The starting design was a 65-residue minibinder that laid a helix and two strands against its target, a DUF1851 domain-containing protein from Actinomycetes.

Target sequence: MFEHFRAQYATLRDAASATGASWRDERFAGVEGYAEFMAEFAGASFGGGLYRVHEARSGPQGLALVVEAFPELATRVLPFGYDWLGRQLALDTGRVDAGQPQVILLEPGTGEALEIPLSFVTFHDQELIEYADAALAAEHFQAWSAGNSGVLPLQRGQCVGYRVPLFLGGQDTVENLEVVDLDVYWSICGQLRQSVRDLPPGSLVDEVTRDQ

Starting binder: MLRRSAVINGADEDLSLPQQALRFVLEFKRDAREKGFRLTSVDVKLRADEDGLYIPAELEAERAR

Here is the predicted structure of the unmutated complex.
């Protein structure tokens, strides 16, 4: 299981990413391939931070960030990995196909939850192989990296975040990206996302998205 | 316990409000870590009044073990 992922991502594995302890939670029971994948890849970082796999410490921390930012999903999601943009990839227990929870992408900078109608196995062994750009914005990371090589590889506690979150009118451009602490970025984006719902209509016009 | 607070109101014309909030939290986290403290609480909110948008921010750090 995971033959294609192993073949393609083995050469991308960052040298410092020794296999960590698997995040064990009874909600992962019955998830096909989870225990096998984590036995090999828990705590791995690939491609200078393009994709990172959770382990026993970062998994619960990532769940706490997700619950704070997306409280409407708090009882449904179990993050198993995160990308260079700090986006959490999670199992969604509210969407099950053939007995397997499907994947959801939780994006702090847009405030969106994007459903990926694939199992844990199919996501890793097909989607990340054939459609890495769609799944991980790999070409965008490559473009950003060209001007930012001095800050790579990303540390596991870092991501590349939007200077102005997109839900506050920021543009999806390389110029609106910078290395940030993952926990700080998620907390700010999550709390600001929730605050926007309490604003008077029209409050966001121009003042949040100042030209820099 | 270390605490830091501010009201971010757009006085810095070079940075947007979200950028100022991000800088404020990152700087406190760094300063706290240098003193042996770990960031434990971030409370930021986006508010509006008659003068425009602002972000009240309240941060806490506790001694690391």

On the binder's helix, Pro18, Leu22, Val25 and Leu26 covered a nonpolar surface that included target Pro165, Val180, Val184 and Ile188, while Lys29 paired with target Asp181 and Asp183. Along one strand, Val42, Val44 and Leu46 made backbone hydrogen bonds to target Gln191 and Ser195. All structures and changes in binding here were computed, not measured. Each trial altered the parent, the best design up to that point.

Trial 1 combined Pro18Glu and Leu22Ile. Pro18 had rested on target Pro165 and Leu168, and Leu22 on Val180 and Ile188. Once both swaps were in the sequence, predicted affinity was much lower. Glu18 traded target Leu168 for Leu192, and Ile22 lost Val180. A charge among nonpolar groups and a differently branched side chain may both have hurt.

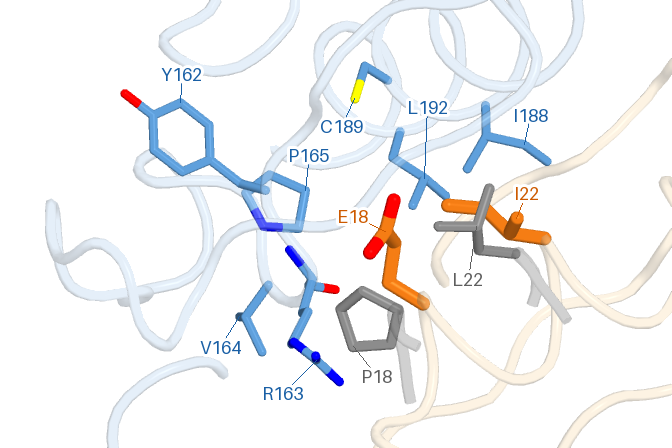
Pro18Glu and Leu22Ile near target Pro165, Ile188 and Leu192, with old side chains gray, new ones orange and target residues blue. Throughout, dashed lines are the polar contacts of just the one model drawn; the discussion ignores those that don't recur across predictions.

Trial 2 made Glu13Ser and Leu46Lys. Glu13, in a loop, had grazed target Arg210, and Leu46 had leaned on Leu199. Modelled binding worsened sharply, and the variant could not be placed reliably. Lysine probably suited the leucine's nonpolar surroundings poorly.

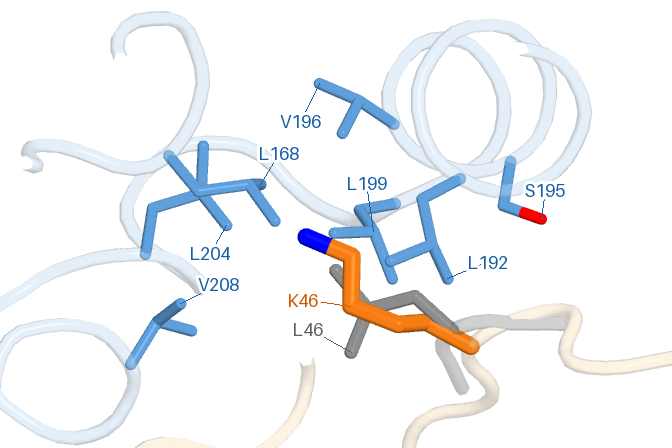
Leu46Lys, laid onto the parent's pose, near target Ser195, Val196 and Leu199.

Trial 3 paired Glu13Asp, at the same loop position, with Val42Phe, where valine had touched target Ser187. So edited, the binder was predicted to bind less strongly. Asp13 had no lasting contact. Phe42 spread onto target Val184, Ile188 and Gln191, but binder Val44 lost Leu192, suggesting that the ring disturbed the strand's seating.

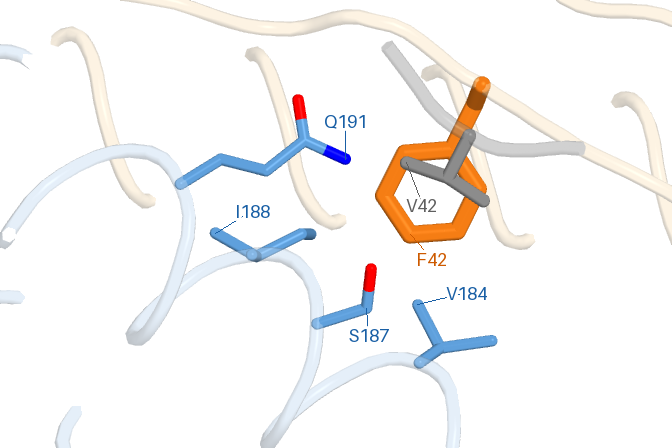
Val42Phe beside target Val184, Ser187, Ile188 and Gln191.

Trial 4 introduced Pro18Tyr and Leu53Tyr. The proline had lain against target Pro165 and Leu168, and the leucine against Ser203, Leu204 and Glu207. Computed affinity fell relative to the parent. Tyr18 touched a broader patch and Tyr53 hydrogen-bonded to the backbone of target Leu204, but binder Gln19 lost Arg163 and Leu46 lost Leu199. The rings may have gained their contacts by displacing more useful ones.

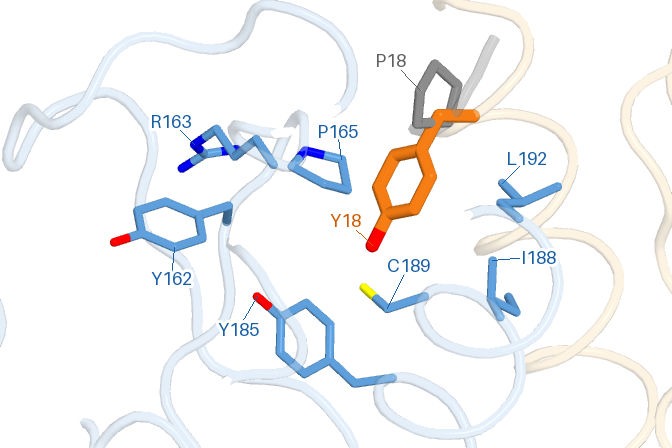
Pro18Tyr among target Arg163, Pro165, Ile188 and Leu192.

Trial 5 tested Leu15Asn and Ile55Asp. Leu15 had lacked a consistent partner, and Ile55 had only brushed target Leu192. The prediction was a large loss of binding, with no dependable pose. Aspartate may have been costly beside that leucine, or may have unsettled the binder's own strand.

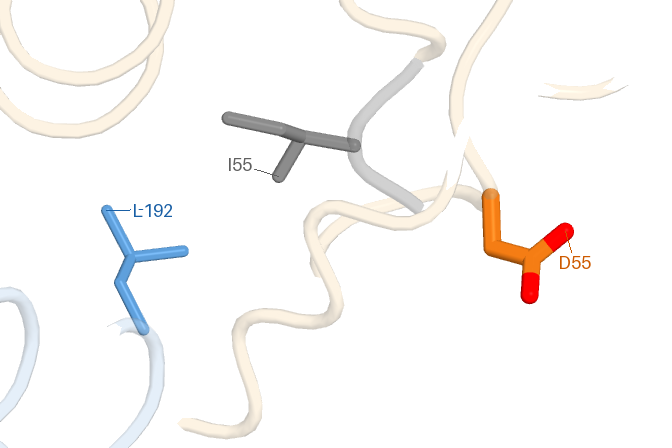
Ile55Asp, superimposed on the parent's pose, near target Leu192.

Trial 6 joined Leu26Ile to Ile55Ala. Leu26 had covered target Asp181 and Val184, while Ile55 had lain at the edge of Leu192. With these swaps in place, expected affinity was far lower. Ile26 kept only Val184, Ala55 made no steady contact, and binder Val44 lost its packing on target Gln191 and Leu192. The isoleucine at 55 may have helped support the neighboring strand.

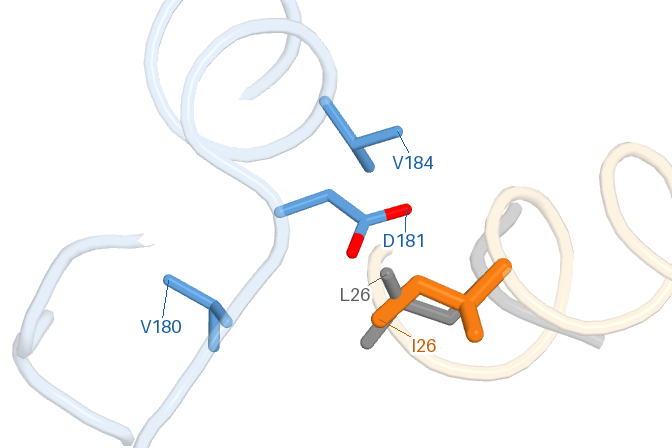
Leu26Ile beside target Val180, Asp181 and Val184.

Trial 7 made Val42Ile and Lys45Glu. Val42 had sat on target Ser187, and Lys45 had skimmed Leu192 and Ser195. Predicted binding improved, and this variant became the parent. Ile42 added target Val184 while keeping the backbone bond to Gln191, Glu45 settled against Ser195, and binder Ile55 closed onto Leu192. Isoleucine plausibly offered extra reach while preserving the branched shape that strands favor, although either swap could have supplied the gain.

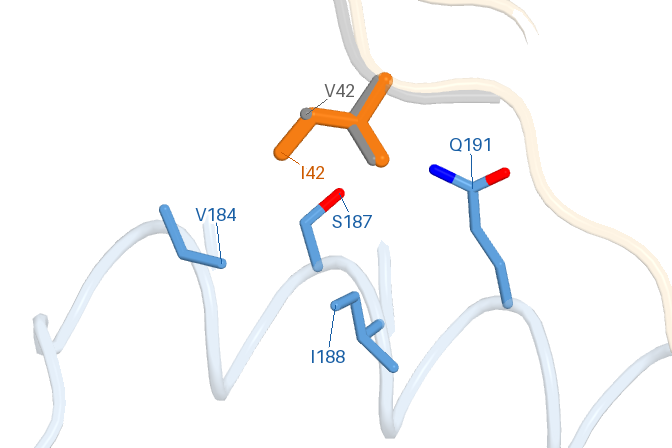
Val42Ile beside target Val184, Ser187, Ile188 and Gln191.

Trial 8 combined Gln19Lys and Leu46Thr, replacing side chains that had touched target Arg163 and Leu199, respectively. The edited binder was expected to bind much less strongly, and its placement became uncertain. Lysine may have been repelled by the arginine, and threonine was probably too short and polar to stand in for leucine.

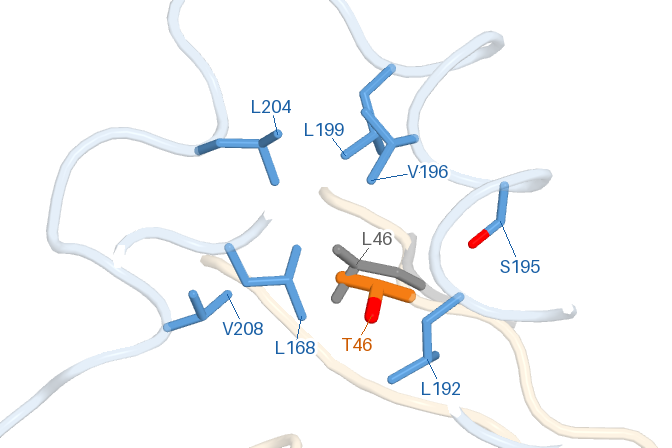
Leu46Thr, laid onto the parent's pose, near target Leu192, Ser195 and Leu199.

Trial 9 brought together Leu46Lys and Ile55Arg, where the old residues had met target Leu199 and Leu192. Relative to the parent, modelled affinity fell steeply, and no trustworthy pose emerged. Both swaps put charges where the target offered leucines, a likely mismatch.

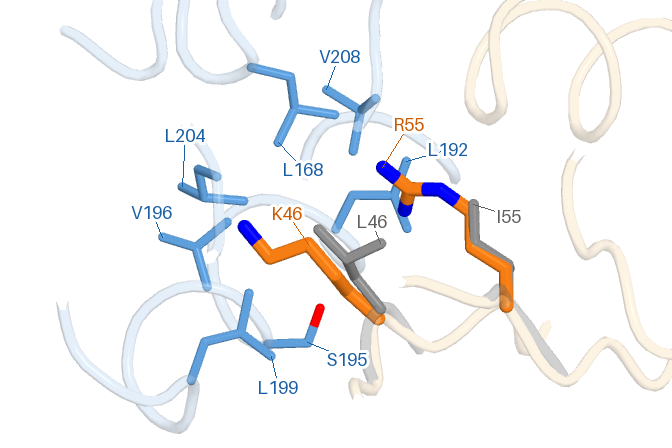
Leu46Lys and Ile55Arg, overlaid on the parent's pose, near target Leu192, Leu199 and Leu204.

Trial 10 tested Gln19Tyr and Leu22Val. Gln19 had contacted target Arg163, and Leu22 had spanned Val180 and Ile188. The computed result was a loss of binding. Tyr19 added target Glu178, but Val22 let go of Val180, as isoleucine had. Side chains that branch next to the backbone suit helices less well, and here they also seemed to lack reach.

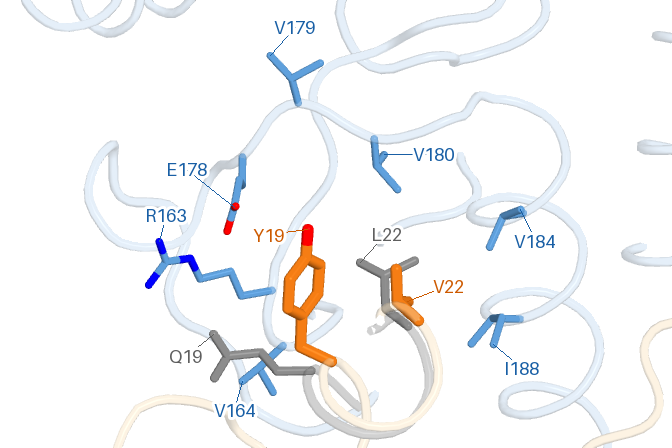
Leu22Val and Gln19Tyr near target Arg163, Glu178, Val180 and Ile188.

Trial 11 paired Ser16Ala with Leu22Tyr. Ser16 had lightly touched target Arg163 and Val164, and Leu22 had bridged Val180 and Ile188. Once these swaps were made, predicted affinity was higher, and both were carried forward. Ala16 only grazed Val164. Tyr22 kept the leucine's partners, added target Val184 and hydrogen-bonded to the backbone of Asp181, while binder Leu26 and Ile42 gave up Val184. A larger side chain with a polar tip seemed the likelier cause, though it was not tested alone.

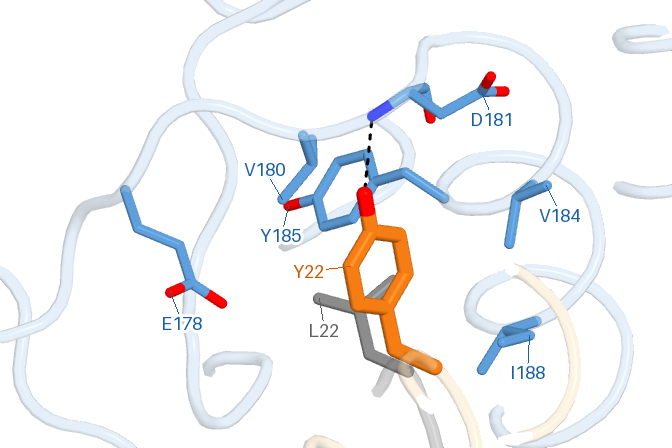
Leu22Tyr among target Val180, Asp181, Val184 and Ile188.

Trial 12 introduced Glu45Phe and Leu46Glu. Glu45 had lain near the like charge of target Asp198, and Leu46 had held Ser195 and Leu199. Binding worsened greatly in the prediction, leaving no reliable pose. Any relief of repulsion at 45 was probably outweighed by the charge at 46.

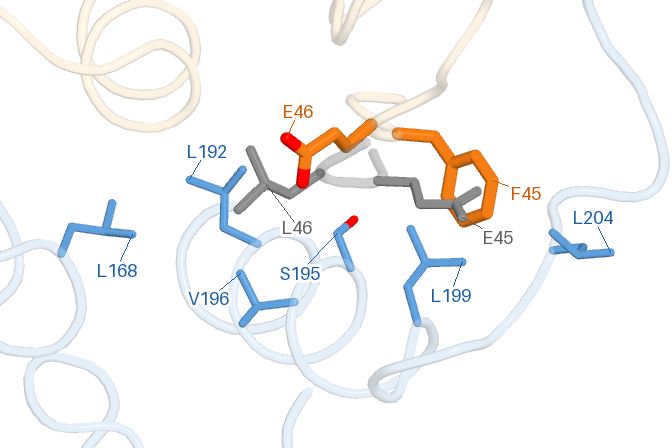
Leu46Glu and Glu45Phe near target Ser195, Val196 and Leu199.

Trial 13 made Val25Ala and Leu26Glu. Val25 had rested on target Val184 and Ile188, while Leu26 by then scarcely reached Asp181. With these edits the binder was predicted to bind more strongly, and it became the parent. Ala25 kept Val184. Glu26 lay against target Asp181 and Val184 and hydrogen-bonded to the aspartate's backbone, despite their like charges. Binder Gly10 and Gln19 gained hydrogen bonds to target Arg210 and Glu178, and Ala21 met Ile188, although Tyr22 lost Asp181 and Val184. The smaller alanine may have let the helix resettle, but the two swaps' contributions could not be separated.

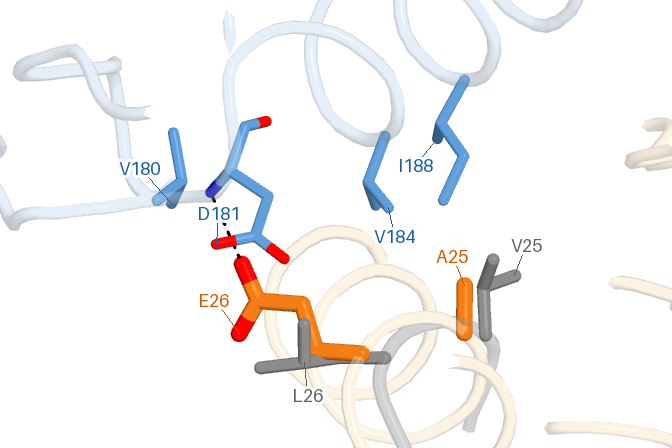
Leu26Glu and Val25Ala beside target Asp181, Val184 and Ile188.

Trial 14 combined Leu17His and Pro18Leu. Leu17 had brushed target Glu207, and Pro18 had sat against Pro165 and Val208. Predicted affinity fell far below the parent's. His17 found no steady partner, Leu18 touched target Val164 and Leu168 instead, and binder Gly10 lost its bond to Arg210. Proline's compact, rigid ring may have positioned both the start of the helix and the preceding loop.

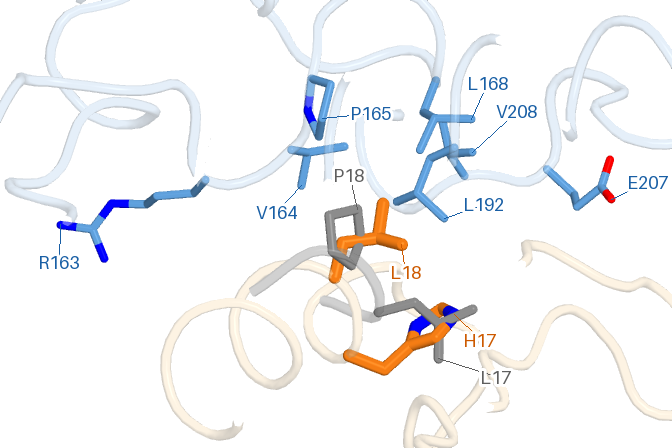
Pro18Leu and Leu17His near target Val164, Pro165, Leu168 and Glu207.

Trial 15 tested Ala25Ser and Val44Phe. Ala25 had touched target Val184, and Val44 had nestled among Ile188, Gln191 and Leu192. The prediction for binding was a heavy loss. Ser25 left Val184 and merely skimmed Ile188, while Phe44 kept its backbone bond but lost Ile188. Serine may have been too polar for its site, or phenylalanine too bulky.

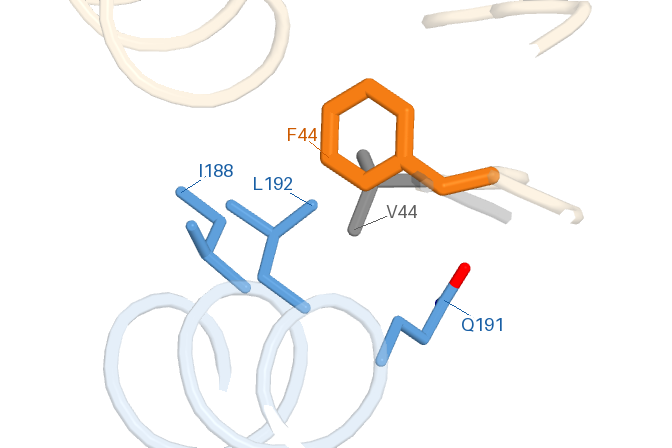
Val44Phe beside target Ile188, Gln191 and Leu192.

The best design was therefore that of trial 13, carrying Ser16Ala, Leu22Tyr, Val25Ala, Leu26Glu, Val42Ile and Lys45Glu. Its interface was modelled with confidence, and its predicted binding was far better than the starting design's.

Final binder: MLRRSAVINGADEDLALPQQAYRFAEEFKRDAREKGFRLTSIDVELRADEDGLYIPAELEAERAR

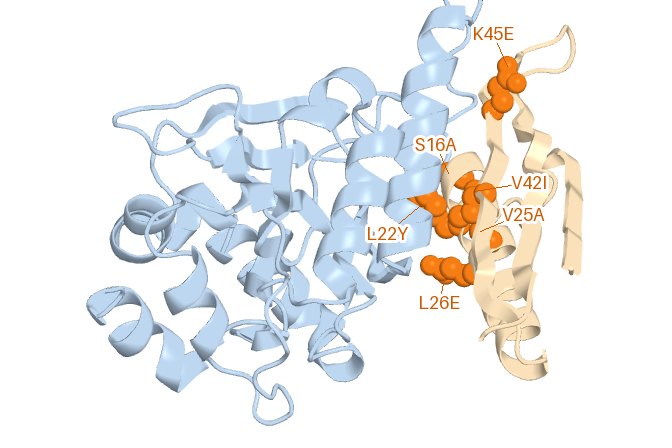
The final complex, with the target pale blue, the binder pale orange and side chains that differ from the start as orange spheres.

Against this target, the predictions favored a helix fitted closely over Val180, Val184 and Ile188, with polar contacts around the edge. On the binder, that meant proline at 18, small residues at 21 and 25, and tyrosine at 22, which in the best design touched target Arg163, Val180, Tyr185 and Ile188 and hydrogen-bonded to the backbone of Tyr162. At the rim, binder Gln19 and Arg23 engaged target Glu178, Glu26 bonded to the backbone of Asp181, and Lys29 formed salt bridges with Asp181 and Asp183.

On the strands, the predictions favored backbone hydrogen bonds to target Gln191 and Ser195, supported by medium-sized aliphatic side chains at binder Ile42, Val44, Leu46, Leu53 and Ile55. They disfavored variants with polar or charged residues at 46, a charge or alanine at 55, aromatic rings at 42, 44 or 53, valine or isoleucine at 22, or any tested replacement of Pro18. Because every swap came with a partner, these preferences remained inferences, but together they suggested that a side chain's fit mattered more than how much of the target it touched.